Scientist: How does a nanobody grip an exposed helix where greasy side chains sit among polar and charged ones? That is the problem at this site on nicotinamidase from Enterobacteriaceae.

The target is: MTVYSAFFDNGRRQKTTLDDWLRDHEIDELIIMGLATDYCVKFTVLDALQLGYKVNVITDGCRGVNIQPQDSAHAFMEMSAAGATLYTLADWEETQE

The starting nanobody is: QVQLVESGGGMVQPGGSLRLSCAASGFTFSKYYMSWVRRAPGKGPEWVSTIFPNPSLTYYADSVKGRFTISRDNAKNTLYLQMNSLKPEDTALYYCARTLPGRGTPESYDHWGQGTQVTVSS

Co-folded model of the target and the binder:
């Protein structure tokens, strides 16, 4: 797999252009969802937190590979322990009102 | 000293319901992720469900989704598993496990109860 993260190329550990682009547009808070919870989503979230972004994850907008059935649940635990805020979509919508 | 004590198991017919309880003591229950893990005869451990300290965040194995509901009562230090529409393949020893953030390996479950037996047969 050549990319596990939106921020770094896993094959060579090189930065992508995403961090520079976000900073150029003065973005400091992210809302993340997608595929796969236990791979690219997890690593993107962890990298974003390490780079100093405020990170929100919409959990029911994510799907895992789940080589083990619990892999998605445990990936979310890692994201939460690292400082991400987790929401269901419904809970997220309530915070926007 | 961490203790987890499961109860509520029993013998039911297919289509029946059971509610499992797990009484927790010796730690700050409300701050921990909690899971149900089951072990069928001759099989290894199978993850069933996990609940976060925020009880609205719940996750289920595909085989039980829609039939089982995990919940917790932080005031009573108790974890629950409501099991509806039970099937013979749900027959297993059900364990309550304190869960650490991680990769979902057995090492992620740092304390286990003794288990409570659920038997589904006609």
């Amino acid at each position: 797999m050549t990319v596990y993260s939106a921020f770094f190329d896993n094959g060579r550990r090189q930065k992508t252009t995403l961090d520079d682009w976000l900073r150029d547009h003065e973005i400091d808070e992210l809302i993340i969802m997608g595929l796969a919870t236990d791979y690219c989503v997890k690593f993107t979230v962890l990298d974003a937190l390490q780079l100093g972004y405020k990170v929100n994850v919409i959990t029911d907008g994510c799907r895992g590979v789940n080589i083990q059935p619990q892999d998605s649940a445990h990936a979310f635990m890692e994201m939460s322990a690292a400082g991400a805020t987790l929401y269901t979509l419904a809970d997220w919508e309530e915070t926007q009102e | 000293q961490v203790q987890l004590v499961e109860s509520g198991g029993g013998m039911v017919q297919p289509g029946g319901s059971l509610r499992l309880s797990c009484a927790a003591s010796g730690f700050t229950f409300s701050k921990y992720y909690m899971s149900w893990v089951r072990r069928a005869p001759g099989k290894g451990p199978e993850w069933v469900s996990t609940i976060f300290p925020n009880p609205s965040l719940t996750y289920y194995a595909d085989s039980v989704k829609g039939r089982f509901t995990i919940s917790r009562d932080n005031a009573k230090n108790t974890l629950y598993l409501q099991m509806n529409s039970l099937k013979p393949e749900d027959t297993a020893l059900y364990y309550c496990a304190r869960t650490l953030p991680g990769r979902g390996t057995p090492e992620s479950y740092d304390h286990w109860g003794q288990g409570t037996q659920v038997t589904v047969s006609s």

Colleague: All structures and binding outcomes here are computed estimates, with nothing measured. Initially, binder Y33, T50, F52, T99 and P101 surround target M77. Binder W47, L57 and Y59 cover neighbouring surface.

Scientist: Call the best design so far the parent. What does S108G/Y109R do in its CDR3 loop?

Colleague: It is predicted to weaken binding. Both original residues only graze target H74, and the variant has no reliable pose, so contacts leave the loss unexplained.

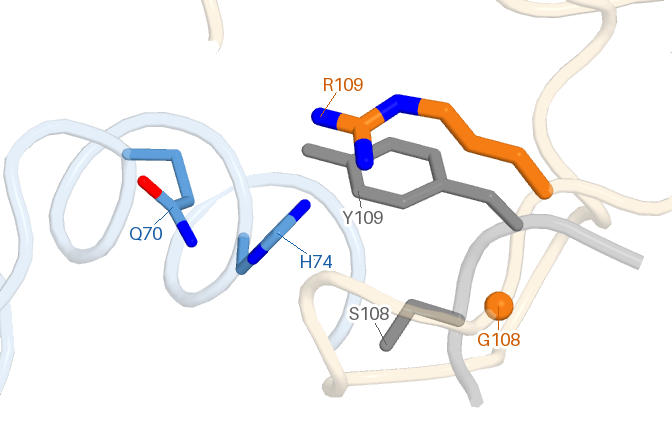
S108G/Y109R near target Q70 and H74, with old side chains gray, new ones orange and target residues blue. Each close-up shows one of several predicted models, with close polar atoms joined by dashes; only those that persist from model to model count as bonds in the text.

Scientist: What about P101L/G104H/E107P, also in CDR3?

Colleague: That ranks lower. In the parent, P101 rests on target M77 and A81, the G104 backbone hydrogen-bonds to target Q70, and E107 has no steady partner. The swaps may reshape the loop, but their new contacts are uncertain.

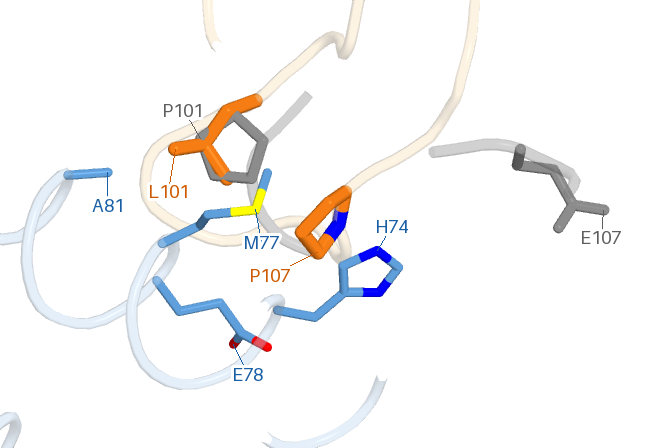
P101L and E107P beside target H74, M77, E78 and A81.

Scientist: And F52I/P101L?

Colleague: Predicted binding is reduced. Binder F52, in CDR2, spans target F76, M77 and L86. Isoleucine may cover that hydrophobic patch less fully, though the pose is unresolved and P101L could also contribute.

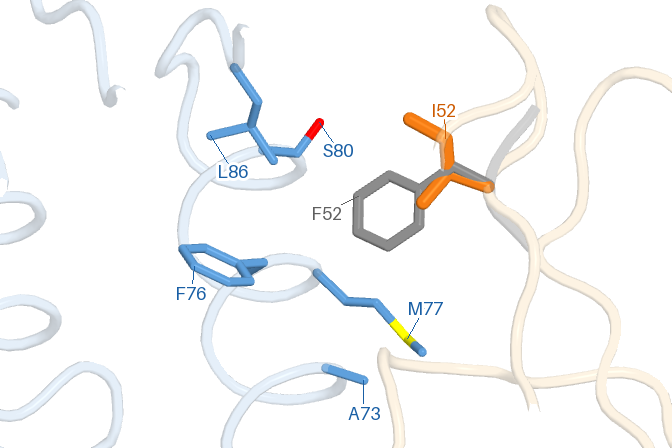
F52I overlaid on the parent's pose, near target F76, M77 and L86.

Scientist: How does P55G/E107F fare?

Colleague: It comes out behind in the prediction. Neither P55 in CDR2 nor E107 steadily touches the target, and the variant cannot be placed reliably. Glycine might loosen CDR2, but the contacts offer no explanation.

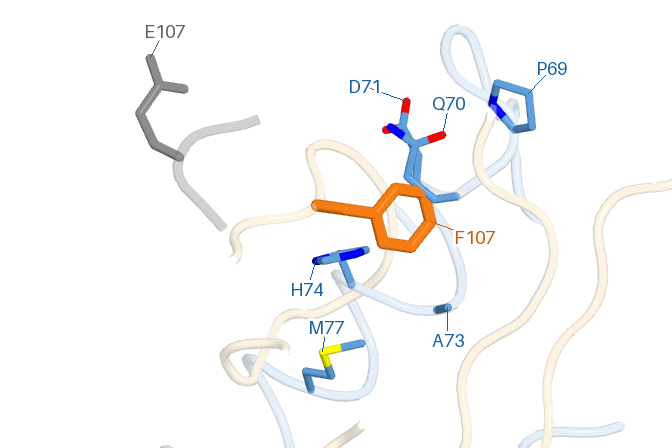
E107F overlaid on the parent's pose, near target Q70, H74 and M77.

Scientist: Suppose all three loops change, with Y33F/T50D/G102Y?

Colleague: The variant scores below the parent, without a dependable pose. Binder Y33, in CDR1, and T50 both contact target M77, while G102 skims target H74 and E78. Burying aspartate's charge beside methionine could be costly, although no swap is isolated.

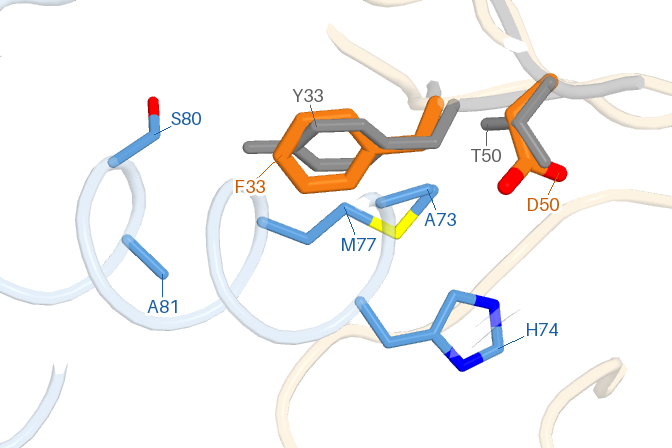
Y33F and T50D around target A73, M77 and S80.

Scientist: What happens with F52Y/Y59I/G104K?

Colleague: It ranks lower. The swaps add a hydroxyl at the hydrophobic patch, remove the CDR2 ring lying against target A73 and F76, and replace the glycine bonded to target Q70. Any might hurt, and the new arrangement is uncertain.

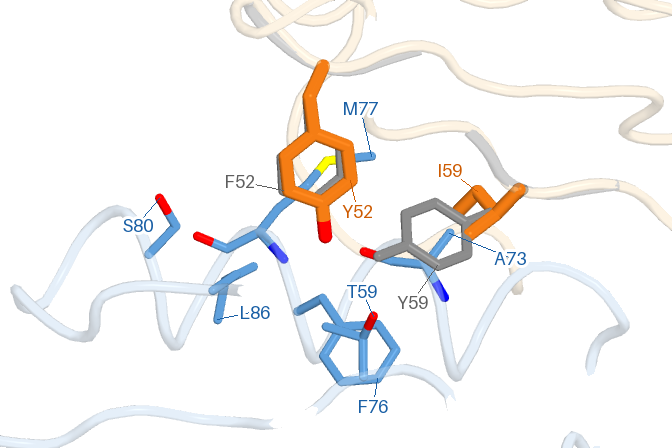
F52Y and Y59I overlaid on the parent's pose, by target A73, F76, M77 and L86.

Scientist: And Y33N/F52Y?

Colleague: This pair is predicted to weaken binding. Both original rings lie against target M77. More polar replacements plausibly suit methionine less well, though no trustworthy pose shows this.

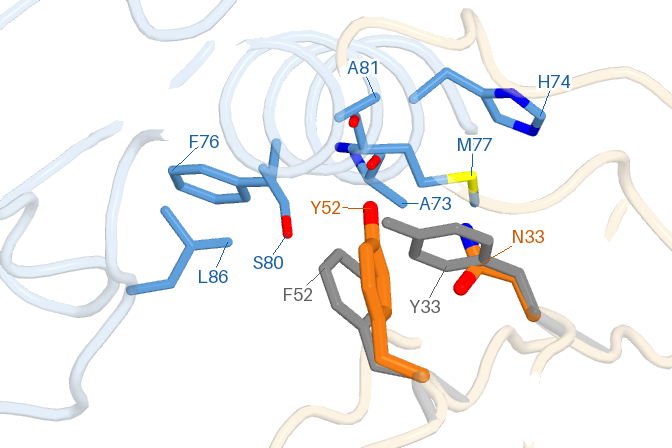
Y33N/F52Y overlaid on the parent's pose, around target F76, M77 and S80.

Scientist: What does Y59F/G104H/E107P give?

Colleague: Predicted binding is improved, making this the new parent. Binder F59 keeps target A73 and F76 and adds target T59. P107 now lies against target H74 and M77, where glutamate had no steady contact. Meanwhile H104 loses the bond to target Q70, and binder T50 leaves target M77. Added nonpolar contact probably outweighs those losses. The same two CDR3 swaps rank lower alongside P101L with Y59 retained, so context seems to matter.

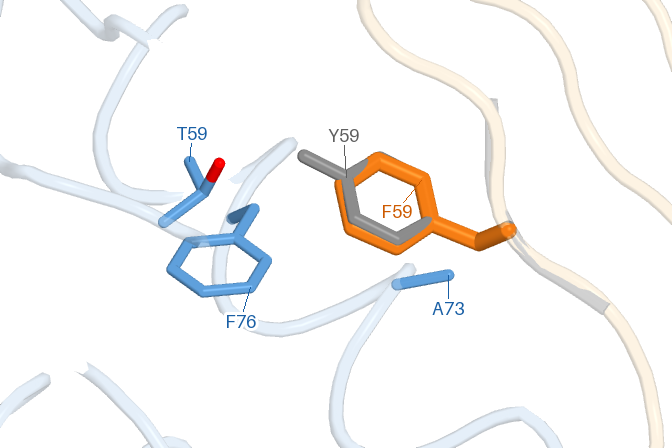
Y59F beside target T59, A73 and F76.

Scientist: From that parent, what about L57S/P107E?

Colleague: It ranks far lower and has no convincing pose. L57, in CDR2, covers target L86, and P107 covers target H74 and M77. A small polar serine and a charged glutamate probably sacrifice packing at both places.

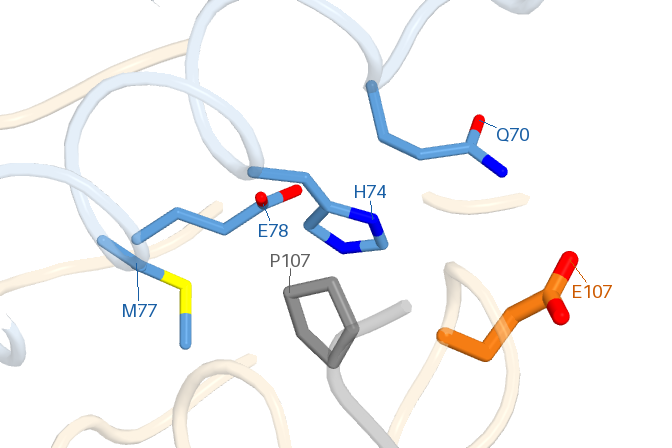
P107E overlaid on the parent's pose, near target H74, M77 and E78.

Scientist: How about F52Y/S56G, within CDR2?

Colleague: Predicted binding is sharply reduced, with the pose unresolved. In this parent S56 hydrogen-bonds to target D91, and glycine removes its hydroxyl. Each F52Y variant has fallen behind, suggesting that patch prefers a plain ring, but other swaps always accompany it.

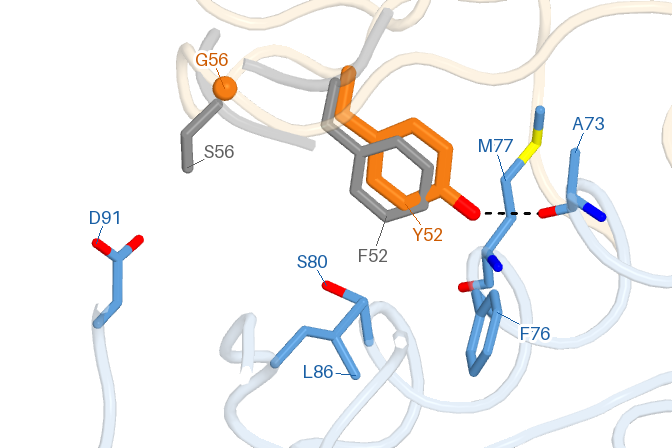
F52Y/S56G with target F76, M77, L86 and D91.

Scientist: And P107K/Y109D?

Colleague: That scores far below the parent. P107 sits on target H74 and M77, whereas Y109 merely brushes that histidine. I suspect charge at 107 suits the methionine poorly, but neither new side chain can be located confidently.

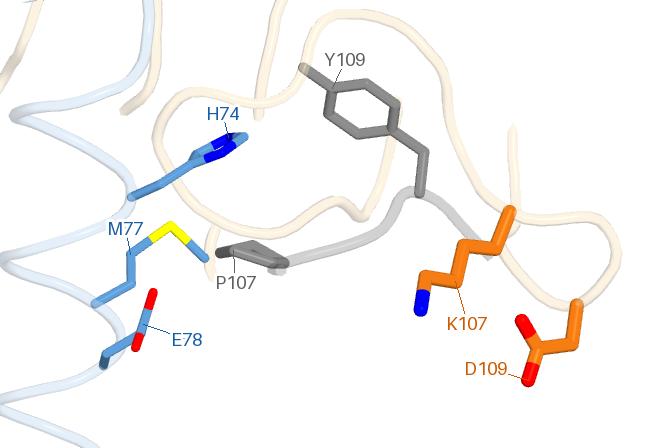
P107K/Y109D overlaid on the parent's pose, by target H74, M77 and E78.

Scientist: What follows from L57H/F59Q?

Colleague: It is predicted to weaken binding greatly. Binder L57 meets target L86, and binder F59 meets target T59, A73 and F76. Polar replacements likely match this mostly hydrophobic surface badly, though no clear pose emerges.

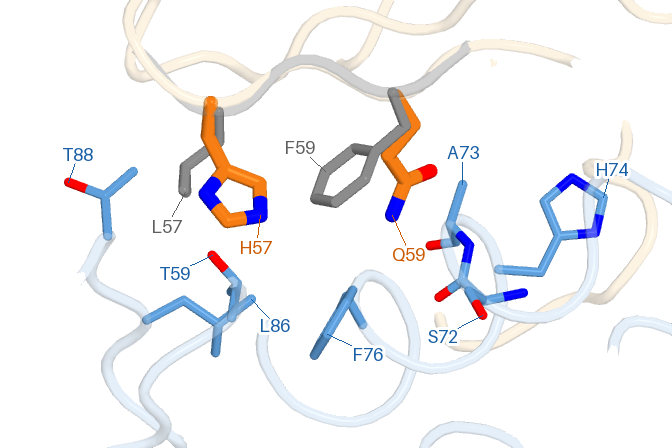
L57H/F59Q overlaid on the parent's pose, near target T59, A73, F76 and L86.

Scientist: Where does Y33V/P101W/G102K land?

Colleague: Behind the parent in the prediction. V33 still touches target M77 but loses the hydrogen bond that this parent's tyrosine makes to target S80. W101 retains proline's contacts with target M77 and A81, and K102 loses glycine's faint touch on target E78. Elsewhere, binder L57 gains target Y87 while binder W47 loses target A73. The lost contacts may explain the drop, but the swaps cannot be separated.

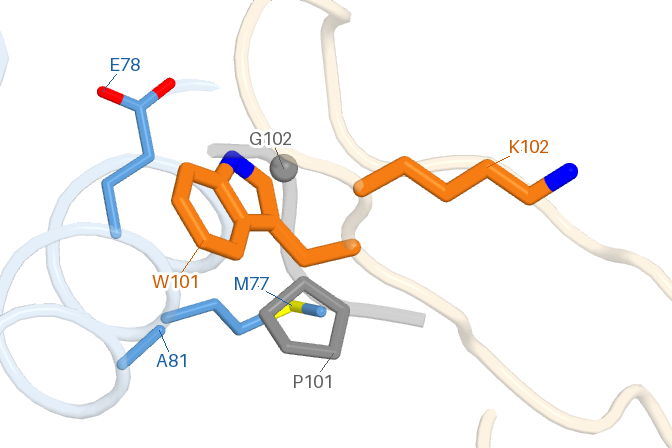
P101W and G102K beside target M77, E78 and A81.

Scientist: What about S56K/P106G?

Colleague: It is predicted to strengthen binding, and both swaps carry forward. K56 replaces serine's hydrogen bond to target D91 with packing and a salt bridge. In CDR3, P106 has no steady contact, whereas the G106 backbone hydrogen-bonds to target H74, and binder P107 also reaches target Q70. Charge pairing, a freer backbone or both could be responsible.

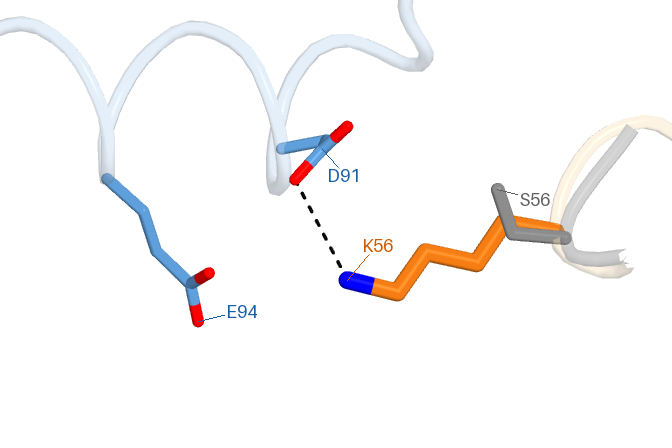
S56K near target D91 and E94.

Scientist: And P101L/P107I on that background?

Colleague: It comes out ahead in the prediction and becomes the parent. L101 keeps target M77 and trades proline's backbone bond to target H74 for packing against target E78. I107 retains target Q70, H74 and M77. Binder F59 picks up target T59 again, while binder T99 leaves target M77. Larger aliphatic groups may fit the helix better here, although P101L's earlier combinations caution against assuming a general benefit.

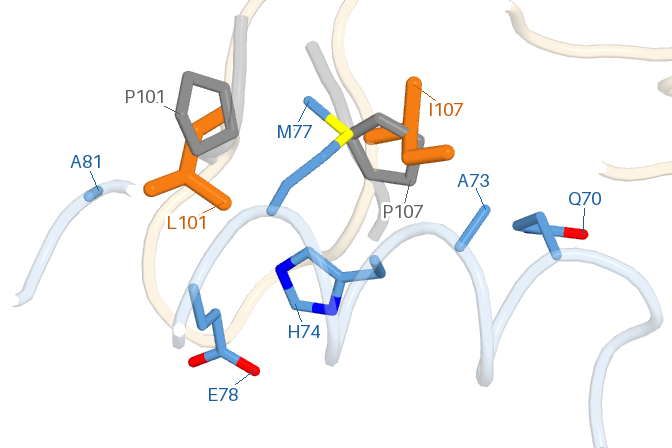
P101L/P107I along target Q70, H74, M77 and E78.

Scientist: What does K56A/I107P do?

Colleague: Predicted binding is essentially unchanged, so the parent stays. A56 loses the salt bridge and only skims target T88 and D91. P107 keeps isoleucine's partners, and binder L101 gains a backbone bond to target H74. Either the salt bridge contributes little or the CDR3 changes compensate.

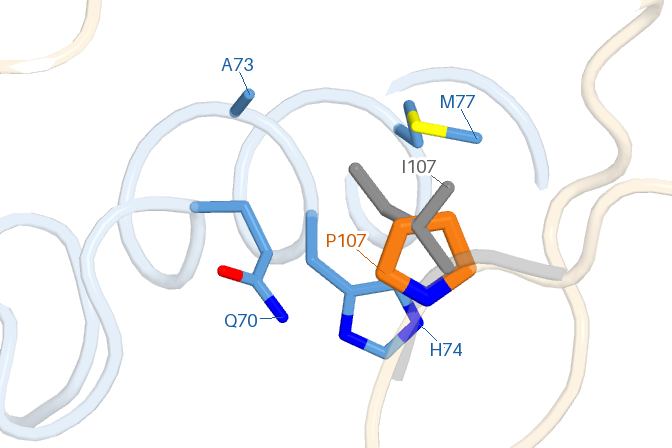
I107P beside target Q70, A73, H74 and M77.

Scientist: And F52V/K56F?

Colleague: That ranks far lower, with no credible pose. Valine is probably too small to span target F76, M77 and L86 as F52 does, and F56 cannot replace lysine's charge pairing with target D91. Their separate costs are unknown.

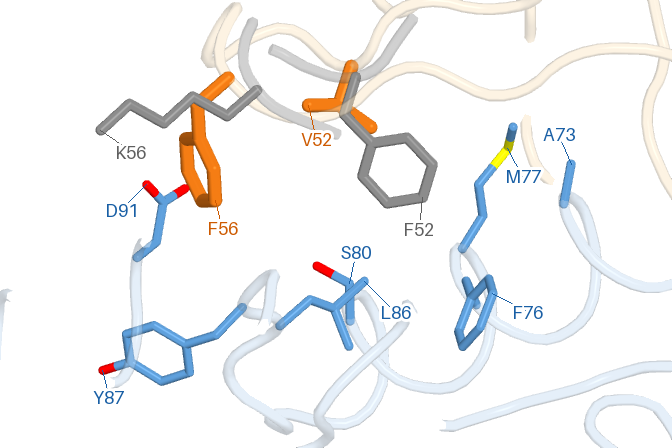
F52V/K56F overlaid on the parent's pose, near target F76, M77, L86 and D91.

Scientist: Which design ranks highest overall?

Colleague: The one carrying S56K/Y59F/P101L/G104H/P106G/E107I. Its predicted binding is far better than the starting design's, with moderate confidence in the modelled interface.

Its sequence is: QVQLVESGGGMVQPGGSLRLSCAASGFTFSKYYMSWVRRAPGKGPEWVSTIFPNPKLTFYADSVKGRFTISRDNAKNTLYLQMNSLKPEDTALYYCARTLLGRHTGISYDHWGQGTQVTVSS

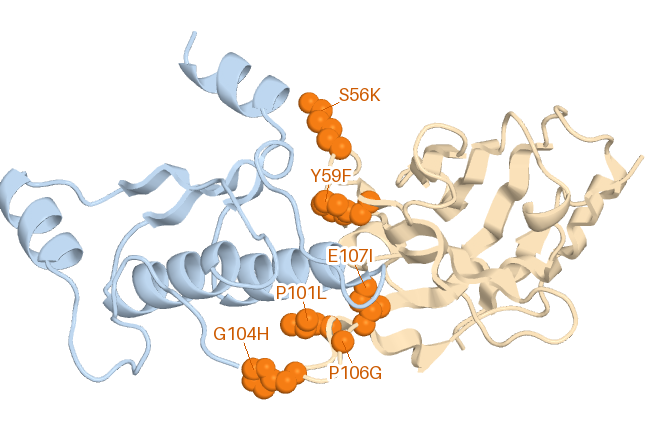
The final complex, with the target pale blue, the binder pale orange and side chains that differ from the start as orange spheres.

Scientist: So what does this target want from a binder?

Colleague: The predictions favor a hydrophobic enclosure around target M77, made by aromatic Y33 and F52 and aliphatic L101 and I107, with proline also serving at 107. Beside it, they favor phenylalanine at binder 59 against target T59, A73 and F76, and leucine at 57 against target L86. Framework W47, never varied, covers target P69, Q70 and A73.

Polar contacts complete the site: the binder's G102 backbone bonds to target H74, and K56 pairs with target D91, though that bridge appears dispensable. The predictions disfavor combinations that shrink F52 or add a hydroxyl to it, replace Y33, make 57 or 59 polar, or put charge at 107. Since every variant changes several residues, these preferences remain inferences.